Researcher: The target is a Cyanovirin-N domain-containing protein from Aspergillaceae, with this sequence: MNFILMKPLALLSTFSIGVMATPIVSYAGYYYDSCTRPSITATNIAAGYCANVENIPIKSLSAYVFSGACENGKSPVLNAYTEANCESGLFETLSVDSEKLCFEADTTIVSLGVECV

The starting design is a 76-residue minibinder: MRFYYEQLGSTKEEFERFIKFLEEKAGGRIKVEEISKSDSLTAILTGPDLDVLEEVMKEYFKEYGIAIIYNLILLD

Predicted structure:
């Protein structure tokens, strides 16, 4: 369900639940280090979900918060796994924000999860 | 370069809307081929790099308020 405006009631311009949308993180994997183009895989991951991606070796990856934000002072992290379904094989937990950052990684990422911590 | 594109968590109508939007906004920089007619939400994208797709995704979010969930993988 997308953003649904609830009837404004109390505080003027207080956000409805929809405007505090769940973080979506954009990921791209690169064949070369330092996020040197071209990227070879990409996906968007919503917080609370696990995305399975094709098991192709990478040398770097980029990530950023595409939209949304964590609540209650929490911050989004991207968990990168070398096995499917975000159940085992945690390679790295990466802090992400709205600015696209490049992370060096010599591995094969098979799944990605996003959570607010 | 050629990429396999799969859209997730969308209806077929939402997929077709995005594909049409992509074709229009990419202005020929991404060619969309082999759009699935089945219950799979897949297509082949041909273009220079993922930067164009990323920008179109941002424009789509601005227009429709939807962040597309997808997988993309290089074929060639």
């Amino acid at each position: 369900m997308n953003f649904i405006l609830m009837k404004p009631l109390a505080l003027l311009s207080t956000f409805s639940i929809g405007v505090m949308a769940t973080p979506i993180v954009s990921y791209a994997g690169y064949y070369y280090d330092s996020c040197t183009r071209p990227s070879i895989t990409a996906t968007n991951i919503a917080a609370g979900y696990c995305a399975n991606v094709e098991n192709i070796p990478i040398k770097s990856l980029s990530a950023y918060v595409f939209s949304g934000a964590c609540e209650n002072g929490k911050s989004p992290v991207l968990n990168a796994y070398t096995e499917a379904n975000c159940e085992s094989g945690l390679f790295e937990t990466l802090s992400v924000d709205s600015e696209k950052l490049c992370f060096e990684a010599d591995t094969t990422i098979v799944s990605l999860g996003v959570e607010c911590v | 370069m050629r990429f396999y594109y799969e859209q997730l968590g969308s209806t077929k109508e939402e997929f077709e809307r995005f594909i049409k939007f992509l074709e229009e906004k990419a202005g020929g920089r991404i060619k969309v081929e082999e759009i699935s007619k089945s219950d799979s939400l897949t297509a082949i994208l041909t273009g220079p790099d993922l930067d164009v797709l990323e920008e179109v995704m941002k424009e789509y979010f601005k227009e429709y308020g939807i962040a597309i969930i997808y997988n993309l993988i290089l074929l060639d």

How does it sit?

Modeller: Structures and binding changes here are all computed, not measured. Binder strand 4, Y70 to L74, runs along target I40 to N44, making backbone hydrogen bonds. The preceding loop touches target I24, N44 and F66. Binder helix 2 lies against target Y64 and F66 and forms salt bridges with target R37 and K100.

Researcher: What do M1A and A67L do together?

Modeller: The variant is predicted to bind far worse. Binder M1 touched target P38, and loop residue A67 sat against target I24 and F66. Now the binder cannot be placed reliably. Leucine may crowd that spot, but either mutation could be responsible.

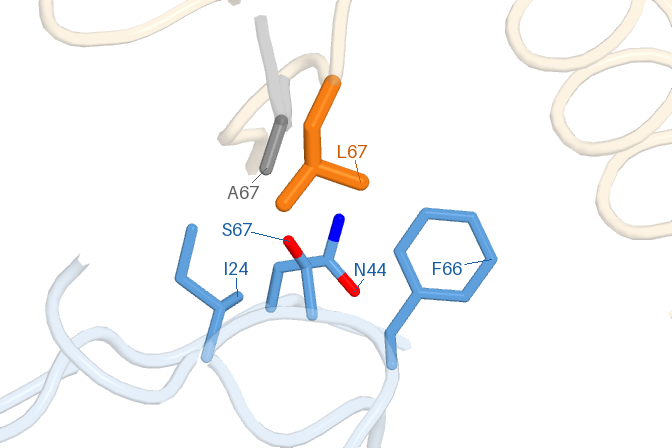
Binder A67L near target I24 and F66, with the old side chain gray, the new one orange and target residues blue. In every panel, a dashed line is a polar contact in that particular model; a bond that most other predictions lack is treated as absent in the text.

Researcher: And E54P with L72K?

Modeller: That ranks far below the start. Binder E54 hydrogen-bonded to target Y64 and paired with target K100, while binder L72 lay against target A42. No dependable arrangement remains. Proline may disturb helix 2, and lysine may put charge in a nonpolar contact.

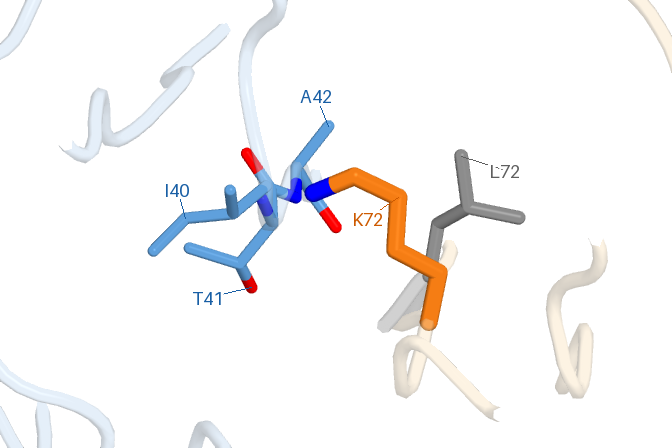
Binder L72K, overlaid on the earlier design's pose, near target I40, T41 and A42.

Researcher: What about A67Q and L74E?

Modeller: They are predicted to destabilize the complex greatly. Binder A67 met target I24 and F66, and binder L74 met target I40. Polar replacements plausibly suit these greasy partners poorly, though the new contacts are uncertain.

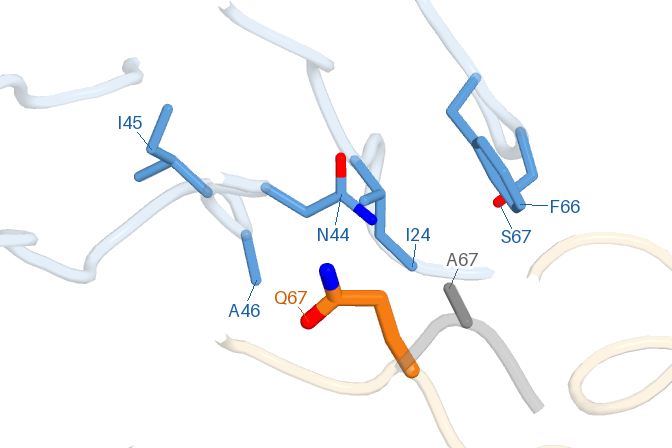
Binder A67Q near target I24, N44 and F66.

Researcher: How do G65Y and Y70W fare?

Modeller: The variant ranks lower. Binder loop position 65 has no stable contact either way. Binder W70 keeps target A42 and N44 and adds a backbone hydrogen bond with the latter, but stops packing against target T43. The binder shifts, perhaps to fit the larger ring.

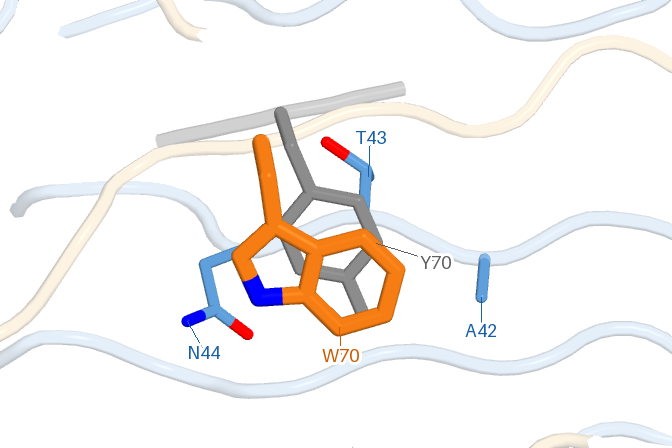
Binder Y70W beside target A42, T43 and N44.

Researcher: And Y70I alone?

Modeller: It is predicted to be highly damaging. Binder Y70 lay across target A42, T43 and N44, and with isoleucine the placement becomes unreliable. Hydrophobicity alone seems insufficient; a flat ring may cover this strand better.

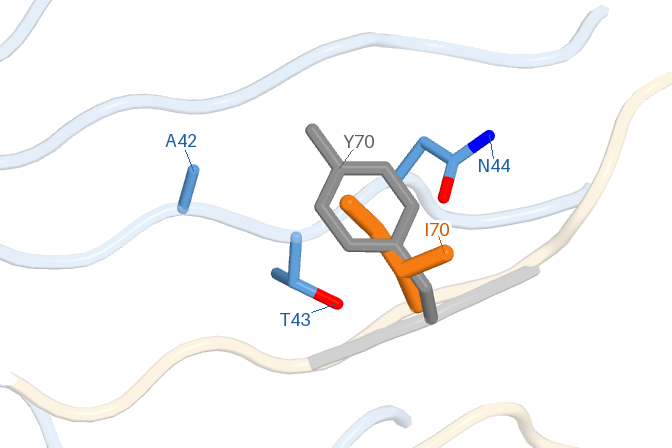
Binder Y70I beside target A42, T43 and N44.

Researcher: What of I66Q with Y70Q?

Modeller: By the model, that is much less likely to bind. Binder loop residue I66 had no lasting target contact, whereas Y70 covered the target strand. No clear docking emerges. Losing the ring is a plausible cause, though I66Q may contribute.

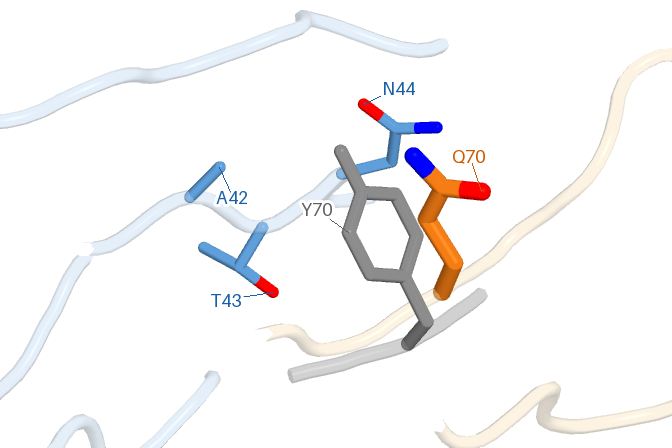
Binder Y70Q beside target A42, T43 and N44.

Researcher: Suppose K58F accompanies L74E?

Modeller: Predicted binding is far worse. Binder K58, in helix 2, rested on target Y64 and F66, and binder L74 on target I40. The new geometry is unresolved. Both L74E variants fare badly, suggesting charge is unwelcome there, but neither isolates it.

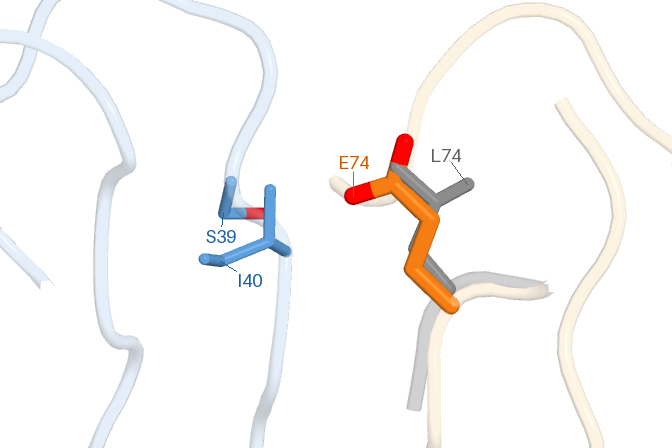
Binder L74E, overlaid on the earlier design's pose, near target S39 and I40.

Researcher: What does I73L do?

Modeller: It is predicted to bind better and becomes the running best. This strand 4 residue touches target E54 and I56 before and after, while the binder shifts. Moving the branch away from the backbone may ease the fit, but the contacts don't explain the gain.

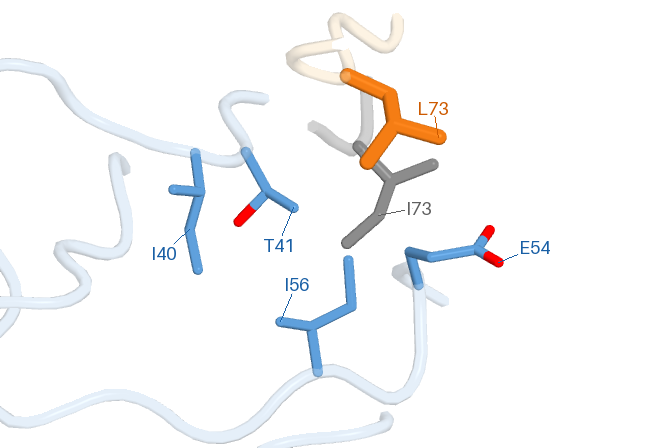
Binder I73L near target I40, T41, E54 and I56.

Researcher: On that background, what about I69N and N71S?

Modeller: The pair ranks far lower. Binder loop residue I69 touched target I24 and N44, and binder N71 hydrogen-bonded to target T43. The variant has no trustworthy placement. Serine may be too short for that bond, but the two effects cannot be separated.

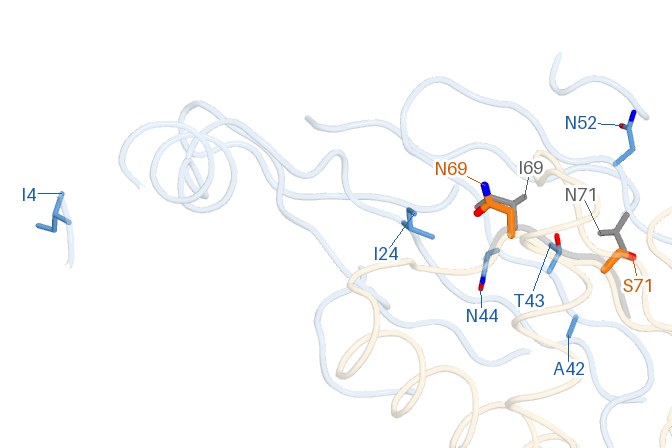
Binder I69N and N71S near target I24, T43, N44 and N52.

Researcher: And A67W?

Modeller: A large destabilization of the complex is predicted. Alanine fitted against target I24 and F66, whereas tryptophan leaves the docking uncertain. This single mutation suggests there is little room, even for a hydrophobic group.

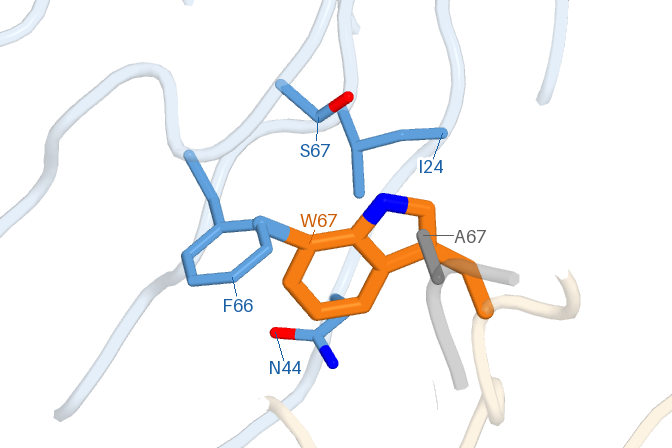
Binder A67W near target I24, F66 and S67.

Researcher: How does L73E compare?

Modeller: It ranks below the running best. Binder E73 still touches target E54 but loses target I56, and the like charges may repel. The binder shifts, so that its F3 and L50 reach target I40 while its L74 loses both packing and backbone pairing there.

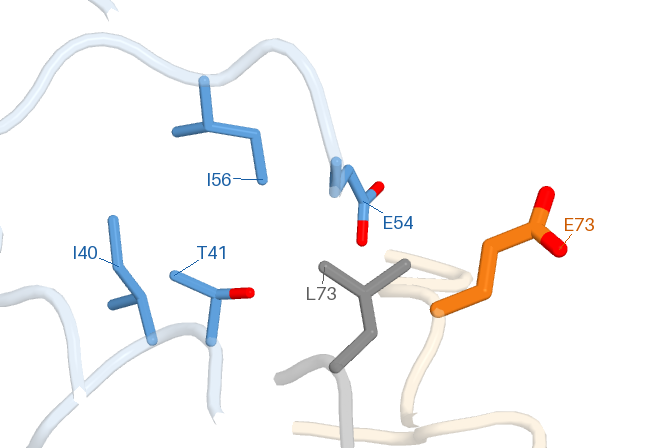
Binder L73E near target I40, E54 and I56.

Researcher: What happens with G9L and V56L?

Modeller: Together they are predicted to be advantageous, and both join I73L in the running best. Binder loop position 9, previously without a stable partner, now touches target M6, and binder L74 gains target P38. Binder position 56 stays off the interface and might support helix 2 internally. Neither mutation can take sole credit.

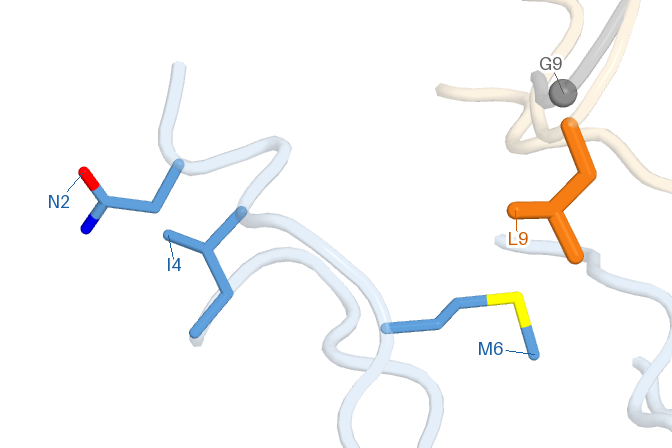
Binder G9L near target N2, I4 and M6.

Researcher: And E54D with A67H?

Modeller: The model makes this variant far less likely to bind. Binder E54 paired with target K100, and binder A67 met target I24 and F66; no reliable arrangement replaces that. Aspartate keeps the charge with less reach, and histidine may be too bulky.

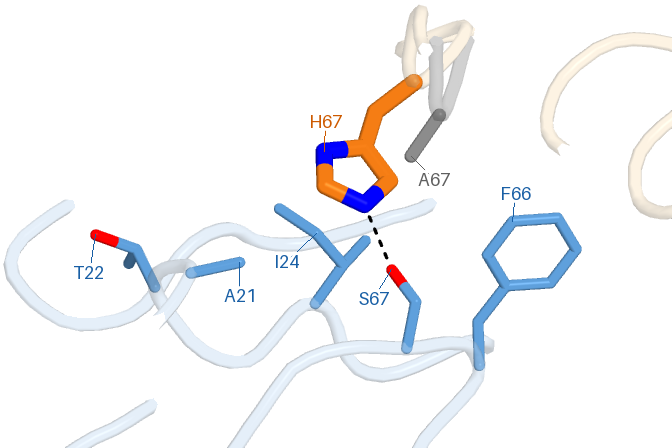
Binder A67H near target I24, F66 and S67.

Researcher: What about K58V and I69F?

Modeller: They rank far lower. Binder V58 keeps target F66 but loses target Y64, and binder M57 also comes off target F66. Binder F69 trades target M6 for A46. Lysine's long chain may cover the aromatic patch better than valine, though phenylalanine could share the blame.

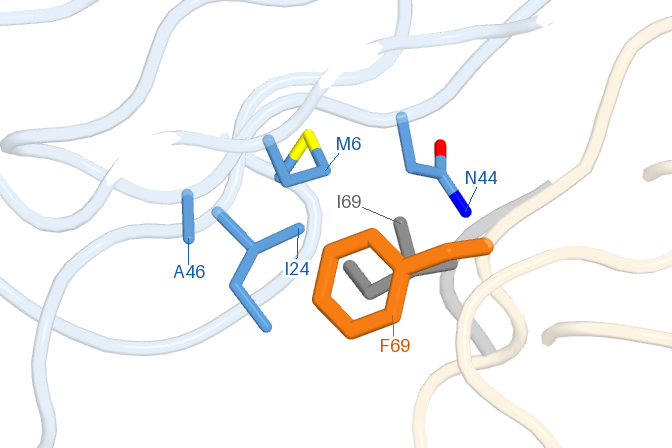
Binder I69F near target M6, I24, N44 and A46.

Researcher: How about M1V with L50M?

Modeller: That is predicted to be very damaging. Binder V1, in strand 1, loses target P38, as does binder L74. In helix 2, binder position 50 moves from target A42 to S39 and T41. Uncovering the target's proline may matter, but neither mutation is isolated.

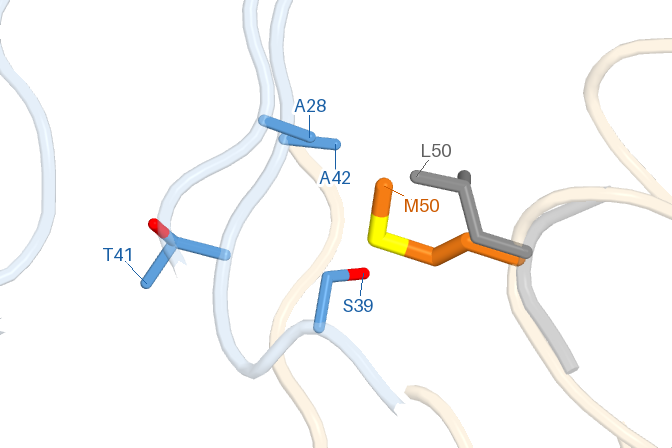
Binder L50M near target S39, T41 and A42.

Researcher: And T11S with I69N?

Modeller: This variant ranks higher and becomes the running best. Binder loop position 11 has no persistent contact either way. Binder N69 exchanges packing against target M6, I24 and N44 for a hydrogen bond to the backbone of target A46. Binder L72 gains a backbone hydrogen bond to target T41, while binder Y70 loses target T43. The amide may suit the exposed backbone, though T11S could contribute. The earlier drop with I69N may therefore reflect N71S or the different background.

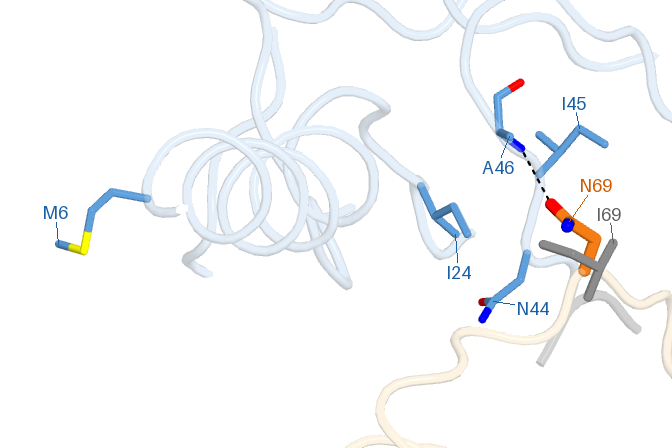
Binder I69N near target M6, I24, N44 and A46.

Researcher: What does E54P do alone?

Modeller: It is predicted to bind worse, so it is not kept. Binder E54 engaged target Y64 and K100, whereas proline only grazes target A42. Losing the hydrogen bond and salt bridge probably matters, and proline may also strain the helix.

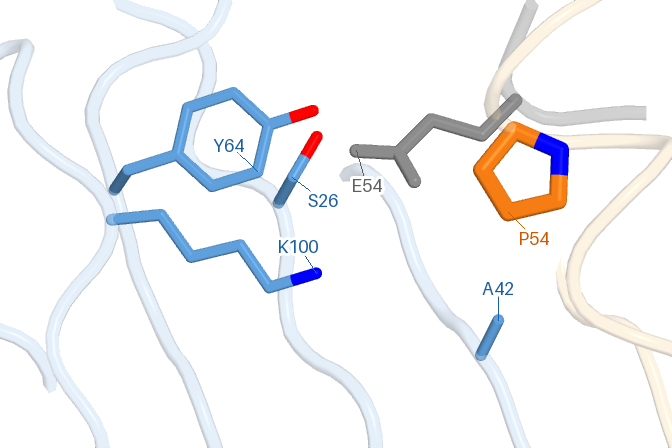
Binder E54P near target A42, Y64 and K100.

Researcher: Which design is best overall?

Modeller: The one carrying G9L, T11S, V56L, I69N and I73L. It ranks far above the start, with a confidently predicted interface: MRFYYEQLLSSKEEFERFIKFLEEKAGGRIKVEEISKSDSLTAILTGPDLDVLEELMKEYFKEYGIAINYNLLLLD

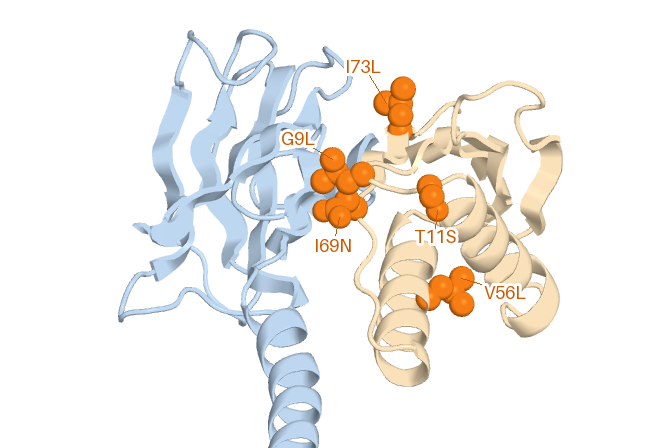
The final complex, with the target pale blue, the binder pale orange and side chains that differ from the start as orange spheres.

Researcher: What does this target want from a binder?

Modeller: The predictions favor a binder strand paired with target I40 to N44. On that strand they prefer tyrosine at 70 and leucine at 73 and, on evidence from paired mutations, asparagine at 71 and leucines at 72 and 74. In the preceding loop, they favor a small A67 against target I24 and F66, and accommodate N69 bonding to the target backbone.

In helix 2, they favor binder E54 reaching target Y64 and K100, with binder M57, K58 and F61 covering target F66. Binder M1 stays on target P38. Binder L9 has a less certain role, since its partner changes from target M6 to Y49 in the final design.

They argue against bulk at binder position 67, losing the ring at 70, charge at 72 to 74, and proline at 54.